Client: The target is a bacterial ATPase, possibly just one domain of it, with this sequence: MKIAIPTAQGKLAMHFGHCETFTLIDVADQTITTTEEVQAPPHEPGLLPRWLGEKGVSHIIAGGMGQHAQQLFGNQNINVIVGAPAETASELVTRYLAGDLTTGINLCDH

The starting antibody Fv, numbered sequentially along each chain, is: VH: QVQLVQSGAEVKKPGASVKVSCKASGYNFTNSFMHWVRQAPGQGLEWIGEFRLVINKPNYNEKFKSKATMTVDTSTNTAYMELSSLRSEDTAVYYCASFEVGKYSGAIEYWGQGTLVTVSS VL: DIQMTQSPSSLSASVGDRVTITCSASSSVDYLYWYQQKPGKAPKLLIYDASKLASGVPSRFSGSGSGTDYTFTISSLQPEDIATYYCQQKRGNSRTFGQGTKVEIK

Backbone model:
């Protein structure tokens, strides 16, 4: 599995659409195997879900994400987790895999 | 409406096996954990283990590793637990139970109706 | 393995009484939950993360504690609160229920 997290300075960026960096985390046998930072392509409607889909991303963990963007990720067969706290990518993934990640309000829920 | 609907009661002889099913609906099955919990007559709750749908892997209570086998079929949103080498002390109600990741810090929110497995000689 | 000991194992109280149940762990736990099980029914989540109420749970239920010692309180016992109450700990990849506390009305 491959999980994408929009990040700034090593932590979750609260604005999904304005982040310049994604941290991509590979997981095998409940263990983080690789961590990679990649630059996002130029901002363009609908591009990020397709671009992450082409990278083999299966999951995205984000702070805020609008409902239209969530649908576009769904169309790429990418599971969406919203409302995540501003923690490191590895902390978020570790808690997600263990089932104890707690999410708050999605401020972008329109 | 979240529902976990379990298969019906079973009567087995010692040494047999049983497979209990749990069909889930009304929530995101693949973003969830499916637990199995047993309760012998007049006794407390005992955690058997969990199937972590988020990574498609089981995680067993050590006590049950050689007794229970947990599987899922994501095409039907159905979880299964098979118990092998049944003994009379395996007589219990078996619950499937679930939560979605992100809610309640891993507390188990959704519960099936229970399946009575009776093992008698 | 973390052992969870509930106290008392049973109690009988009057409607309106304050009821207190404790859960003691053999070592520090990561998360603690409280469940209610009415006779013949599946358990129901009441409290998560030691002290937070699940959605729709009446405010007469509360929890507190940290580390190894946890307390569950019903501020004013009601007839519908007749049940067995269980704590459950989570630490790492393991979960343990307490033995349960049966609550009855006098």
């Amino acid at each position: 599995m491959k999980i994408a997290i929009p990040t700034a300075q090593g932590k979750l960026a609260m604005h999904f659409g304005h982040c310049e960096t994604f941290t991509l985390i590979d997981v095998a046998d409940q263990t983080i195997t690789t961590t990679e930072e990649v630059q996002a392509p130029p901002h363009e409607p609908g591009l990020l879900p397709r671009w992450l889909g082409e990278k083999g991303v299966s999951h995205i963990i984000a702070g805020g994400m609008g409902q239209h963007a969530q649908q576009l990720f769904g169309n790429q067969n990418i599971n969406v987790i919203v409302g995540a706290p501003a923690e490191t990518a590895s902390e978020l993934v570790t808690r997600y895999l263990a089932g104890d990640l707690t999410t708050g309000i999605n401020l972008c829920d329109h | 409406q979240v529902q976990l609907v379990q298969s019906g009661a079973e009567v087995k002889k010692p040494g047999a096996s049983v497979k209990v099913s749990c069909k889930a609906s009304g929530y995101n099955f693949t973003n969830s954990f499916m637990h199995w919990v047993r309760q012998a007559p007049g006794q407390g709750l005992e955690w058997i283990g969990e199937f972590r749908l988020v990574i498609n892997k089981p995680n067993y209570n050590e006590k049950f590793k050689s007794k229970a086998t947990m599987t899922v079929d994501t095409s039907t949103n159905t979880a299964y637990m098979e118990l092998s080498s049944l003994r009379s002390e395996d007589t219990a109600v078996y619950y499937c139970a679930s939560f979605e990741v992100g809610k309640y810090s891993g507390a188990i929110e959704y519960w099936g109706q229970g399946t009575l497995v009776t093992v008698s000689s | 393995d973390i052992q969870m000991t509930q106290s008392p194992s049973s109690l009988s109280a009057s409607v309106g009484d304050r009821v207190t149940i404790t859960c003691s762990a053999s070592s520090s736990v990561d998360y603690l939950y409280w469940y209610q099980q009415k006779p013949g029914k599946a358990p129901k989540l009441l409290i998560y993360d030691a002290s937070k109420l699940a959605s729709g749970v009446p405010s007469r239920f509360s929890g507190s504690g940290s580390g190894t010692d946890y307390t569950f309180t019903i501020s004013s016992l009601q007839p519908e609160d007749i049940a067995t109450y269980y704590c459950q700990q989570k630490r790492g990849n393991s979960r343990t229920f307490g033995q349960g506390t049966k609550v009855e009305i006098k």

Consultant: All structures and binding effects here are computed predictions, not experimental findings.

Client: What does heavy-chain S105L do?

Consultant: It is predicted to strengthen binding, and the variant becomes the working design. In CDR-H3, serine's hydrogen bond to target T102 gives way to leucine packing against target D100, while light-chain K90 loses its salt bridge to D100. The added packing apparently outweighs both polar losses.

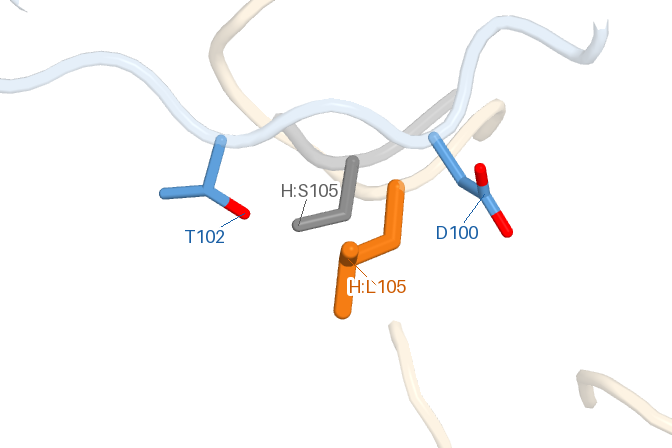
Heavy-chain S105L near target D100 and T102, with old side chains gray, new ones orange and target residues blue. These views use one predicted model apiece and draw its polar contacts as dashes; only those that persist from model to model count as bonds in the text.

Client: What about heavy-chain F33L/G106S?

Consultant: Predicted affinity is much lower, and no reliable bound structure emerges. F33 in CDR-H1 rests against target A98 and G99, while G106 only grazes target G99. Losing the ring or crowding the glycine's position could be responsible.

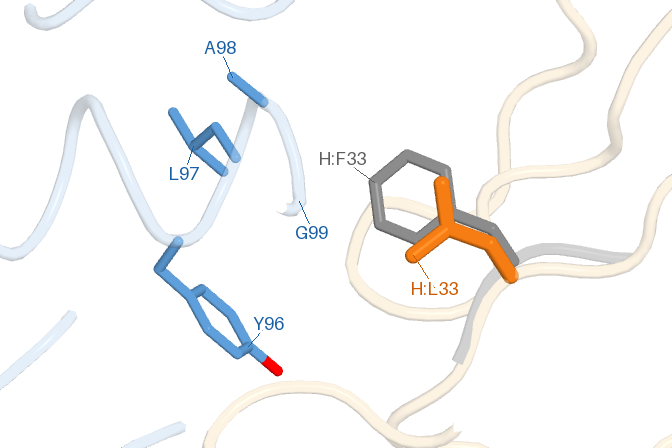
Heavy-chain F33L, overlaid on the earlier pose, with target Y96, L97, A98 and G99.

Client: And heavy-chain T30P/F99I/G102F?

Consultant: This is far inferior by the score, with no dependable pose. T30 scarcely meets the target, but F99 packs against target G99, and G102 hydrogen-bonds backbone to backbone with target L101 and T103. A bulky ring could disrupt that close pairing, though no change is isolated.

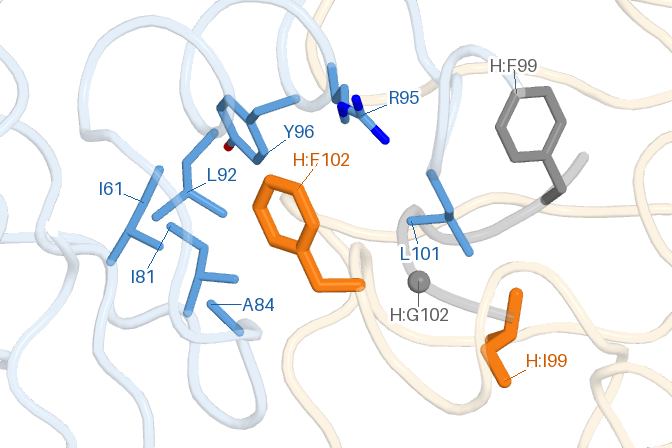
Heavy-chain G102F and F99I with target residues including I81, Y96 and L101.

Client: How does heavy-chain R52N/I55L/G106A fare?

Consultant: It is expected to enhance affinity, so all three changes join the working design. In CDR-H2, R52 hydrogen-bonds to target Q30, whereas N52 bonds to the backbone of target L97. L55 keeps isoleucine's contact with target Q30 and trades M1 for L97, and A106 adds packing on target D100. Heavy-chain K57 shifts from a salt bridge with target D29 to packing on Q30. A closer fit around the target helix may explain the gain, but the credit cannot be divided.

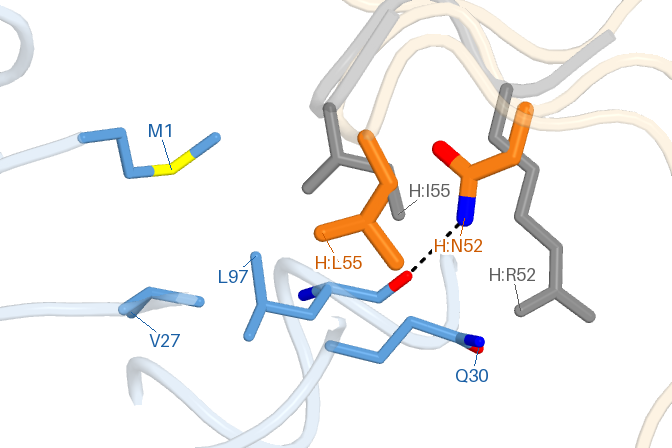
Heavy-chain I55L and R52N with target M1, V27, Q30 and L97.

Client: What happens with heavy-chain F99H?

Consultant: It is predicted to be very harmful, leaving no trustworthy pose. Phenylalanine lies against target G99, which has no side chain and so exposes a flat stretch of backbone. Histidine's smaller, more polar ring probably covers it poorly.

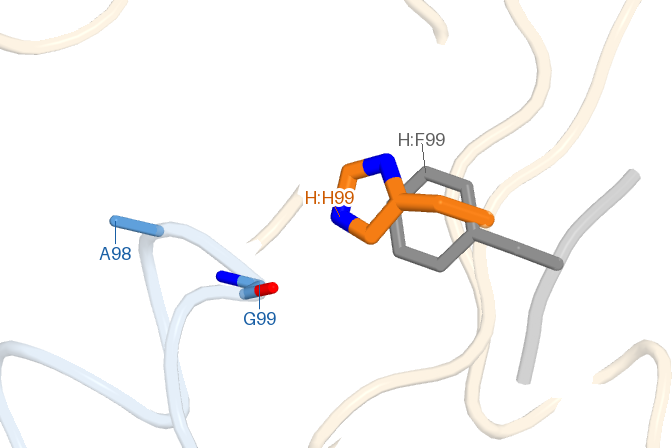
Heavy-chain F99H beside target A98 and G99.

Client: And heavy-chain L55Q/G102Y?

Consultant: The pair is predicted to weaken binding greatly, and the binding mode becomes uncertain. Glutamine puts a polar group where L55 packs on target Q30 and L97, and tyrosine adds bulk where G102 pairs with the target backbone. Either could be the cause.

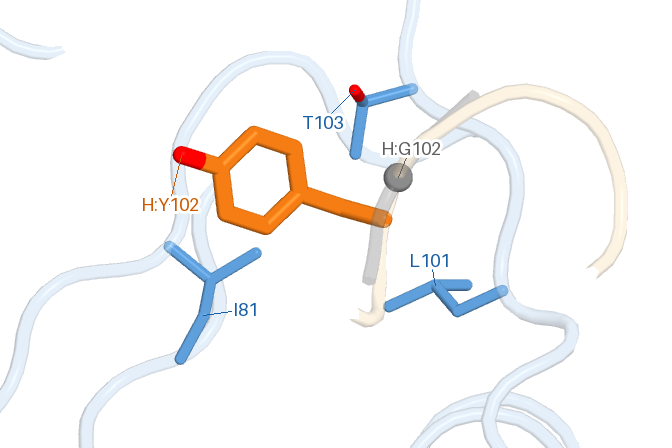
Heavy-chain G102Y with target I81, L101 and T103.

Client: What about heavy-chain F33D?

Consultant: Predicted affinity is far lower, with no convincing complex. A short, charged side chain replaces the ring covering target A98 and G99, which suggests this patch needs broad nonpolar contact.

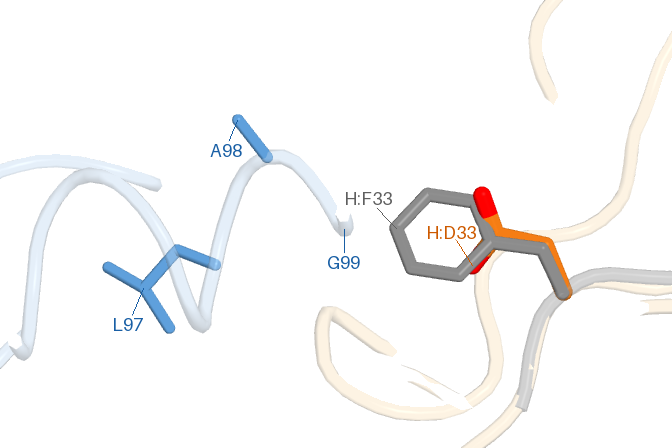
Heavy-chain F33D, overlaid on the earlier pose, with target L97, A98 and G99.

Client: How does heavy-chain G102Y do alone?

Consultant: It is expected to reduce affinity sharply, again without a reliable pose, so it needs no help from L55Q. Glycine's small size and flexibility probably allow the backbone hydrogen bonds to target L101 and T103.

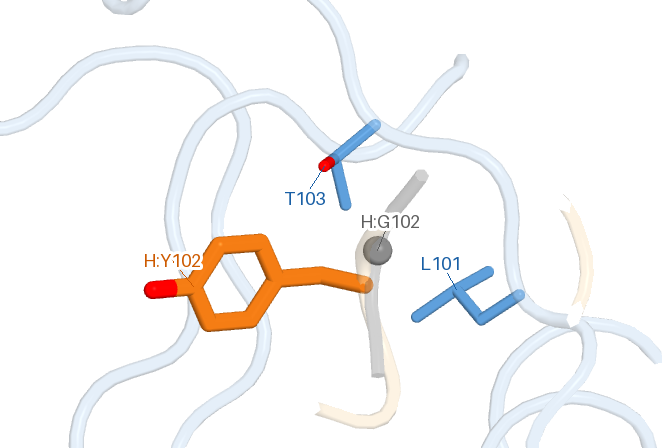
Heavy-chain G102Y beside target L101 and T103.

Client: What about heavy-chain V54I with light-chain R95Y?

Consultant: This variant is superior by the score and becomes the working design. I54 packs on target Y96 as valine does, and its extra carbon may fill the space better. Neither residue at light-chain 95 contacts the target consistently, but an indirect contribution cannot be excluded.

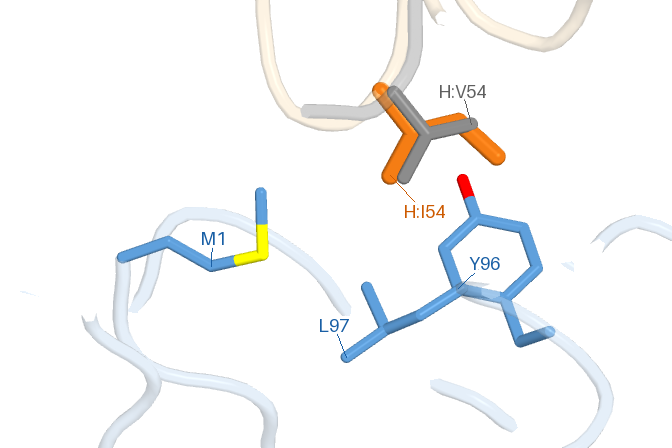
Heavy-chain V54I with target M1, Y96 and L97.

Client: And heavy-chain T30S/N52Q/G102D?

Consultant: Together they are predicted to be very harmful, and no pose is dependable. T30 only brushes target N79. The likelier causes are glutamine overreaching N52's bond to the target L97 backbone, or aspartate disturbing G102's backbone pairing.

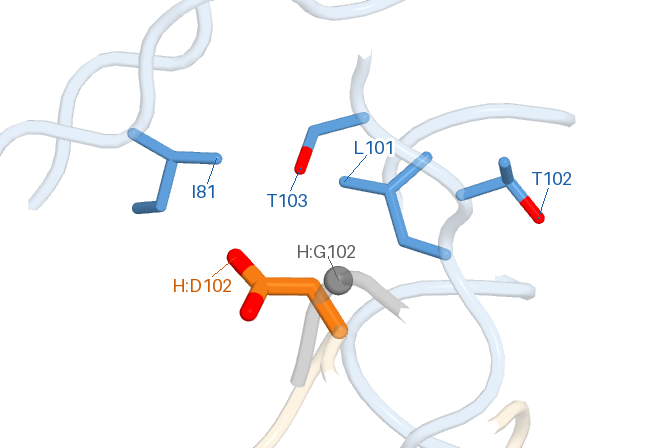
Heavy-chain G102D with target I81, L101, T102 and T103.

Client: What does heavy-chain V101L do?

Consultant: It is predicted to weaken binding substantially. Leucine packs on target Y96 and G99 just as valine does, so the contacts do not explain the drop. Valine's compact, beta-branched shape may suit the loop better.

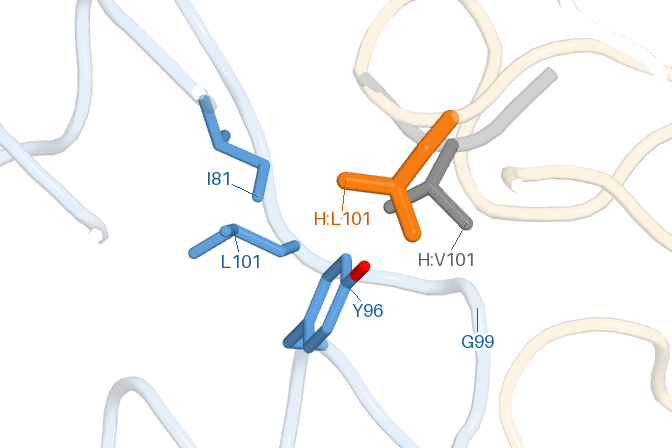
Heavy-chain V101L with target I81, Y96, G99 and L101.

Client: How about heavy-chain N31Y/N52Y?

Consultant: Predicted affinity is much lower, with no credible bound arrangement. N31 both hydrogen-bonds to and packs on target Y96, and N52 bonds to the target L97 backbone. Large rings probably cannot reproduce these short-reach contacts, though their separate effects are unknown.

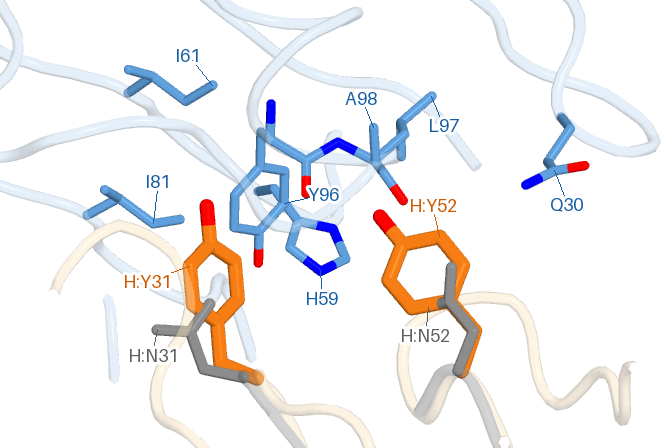
Heavy-chain N31Y and N52Y, overlaid on the earlier pose, with target residues including Q30, Y96 and L97.

Client: And heavy-chain N31L/K57L/G102S?

Consultant: The combination is far inferior by the score. L31 leaves target Y96 to pack on N79. L57 packs on target Q30, giving up the D29 salt bridge that K57 again makes in the working design. S102 touches target T103 but loses glycine's backbone bonds. Heavy-chain V101 gains contact with target L101, which apparently cannot offset these polar losses.

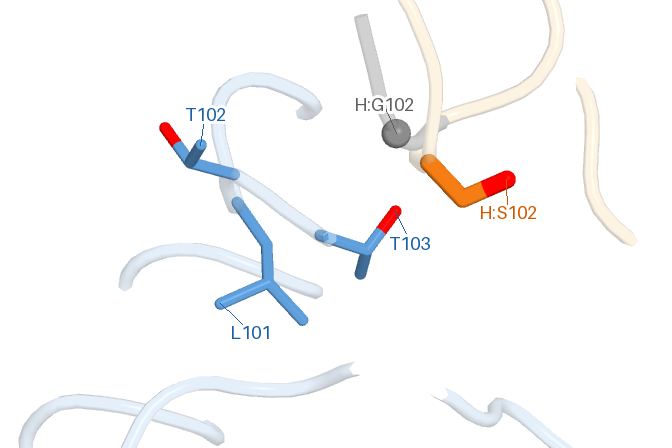
Heavy-chain G102S with target L101, T102 and T103.

Client: What about heavy-chain I54L/L55E with light-chain Y31G?

Consultant: This is expected to reduce affinity greatly, and its placement is unreliable. The changes reshape I54's contact with target Y96, put a charge where L55 meets target Q30 and L97, and remove light-chain Y31's hydrogen bond and packing with target D100. Any could matter.

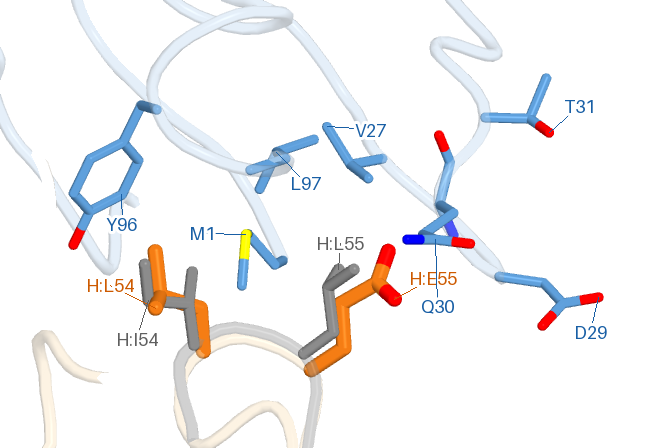
Heavy-chain L55E and I54L, overlaid on the earlier pose, with target residues including Q30, Y96 and L97.

Client: What happens with heavy-chain V101E?

Consultant: It is predicted to be strongly harmful. Glutamate still packs on target Y96 and G99 and adds a hydrogen bond to the target L101 backbone. However, heavy-chain G102 loses its backbone pairing with target L101 and T103, and heavy-chain N31 stops packing on Y96. As with leucine, a longer side chain seems to fit poorly.

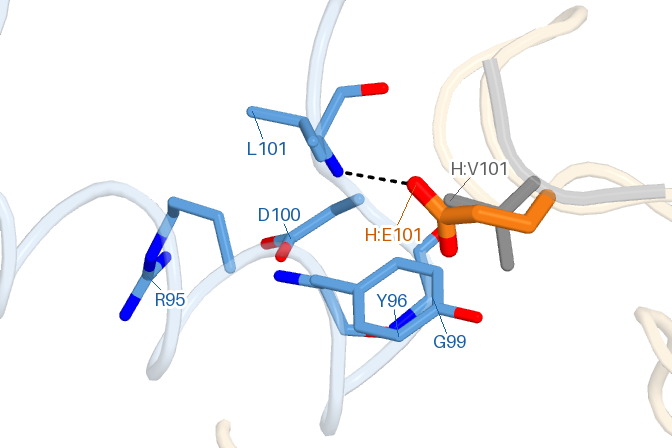
Heavy-chain V101E with target R95, Y96, G99, D100 and L101.

Client: And heavy-chain F33A/F99L?

Consultant: Predicted affinity is far lower, and the complex cannot be placed with confidence. Both rings over target A98 and G99 disappear. The smaller replacements are nonpolar, so hydrophobicity alone seems insufficient for at least one position.

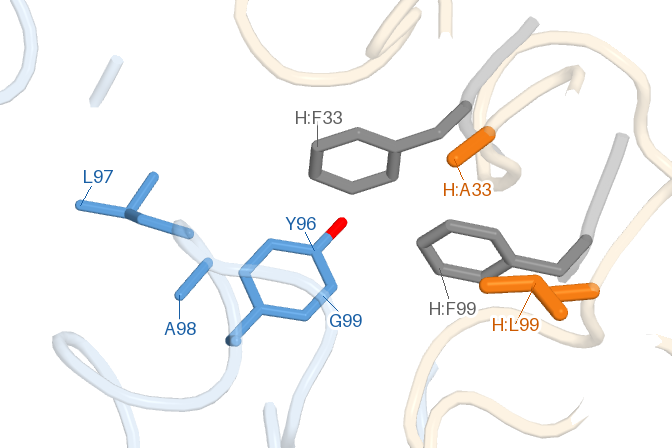
Heavy-chain F33A and F99L with target Y96, L97, A98 and G99.

Client: How does heavy-chain N31V fare with light-chain K90I?

Consultant: They are predicted to weaken binding severely, with no reliable pose. Valine cannot make N31's side-chain hydrogen bond to target Y96, while K90 now just skims target A98. That makes N31V the likelier cause, without isolating it.

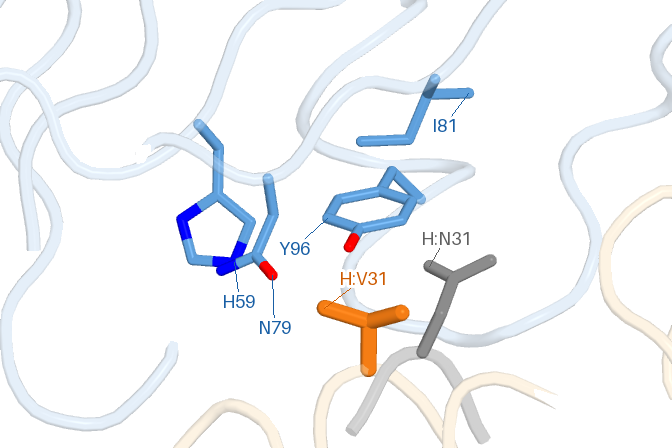
Heavy-chain N31V, overlaid on the earlier pose, with target H59, N79, I81 and Y96.

Client: What about heavy-chain I54T?

Consultant: It is expected to reduce affinity markedly. Threonine still packs on target Y96, and heavy-chain N28 gains a hydrogen bond to target N79, so no lost contact explains it. A smaller, more polar side chain probably covers the tyrosine less well.

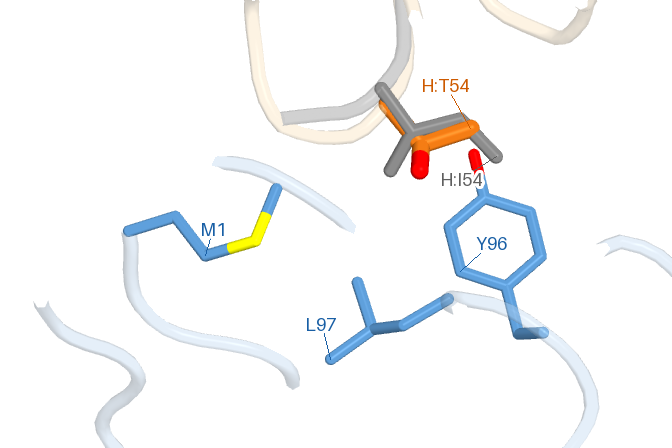
Heavy-chain I54T with target M1, Y96 and L97.

Client: Which design comes out best overall?

Consultant: The one carrying heavy-chain R52N/V54I/I55L/S105L/G106A and light-chain R95Y. Its predicted affinity is much higher than the starting design's, and its interface is modelled with confidence. Its sequence is: VH: QVQLVQSGAEVKKPGASVKVSCKASGYNFTNSFMHWVRQAPGQGLEWIGEFNLILNKPNYNEKFKSKATMTVDTSTNTAYMELSSLRSEDTAVYYCASFEVGKYLAAIEYWGQGTLVTVSS VL: DIQMTQSPSSLSASVGDRVTITCSASSSVDYLYWYQQKPGKAPKLLIYDASKLASGVPSRFSGSGSGTDYTFTISSLQPEDIATYYCQQKRGNSYTFGQGTKVEIK

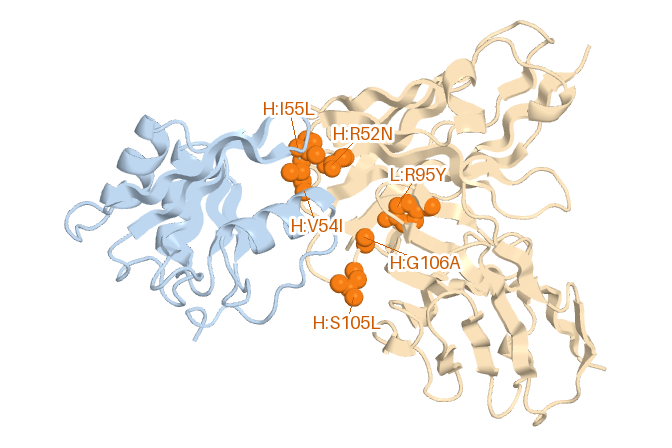
The final complex, with the target pale blue, the binder pale orange and side chains that differ from the start as orange spheres.

Client: What does this target want from a binder?

Consultant: The predictions favor a close fit around the helix end and loop from target Y96 to T103. In the heavy chain, that means aromatic F33 and F99 over target A98 and G99, and compact V101 and nonpolar I54 against target Y96. It also means short, polar N31 and N52 bonding to target Y96 and the L97 backbone, and glycine at 102 for backbone pairing with target L101 and T103.

Around that core, the best design has heavy-chain L55 on target Q30 and L97, heavy-chain K57 paired with target D29, and heavy-chain L105 and light-chain Y31 against target D100. Support for several of these positions comes only from combined changes.

The predictions argue against adding a side chain at heavy-chain 102, lengthening heavy-chain 101, or putting smaller, polar residues at heavy-chain 33, 54 or 99. An extra hydrogen bond does not appear to make up for disturbing this core.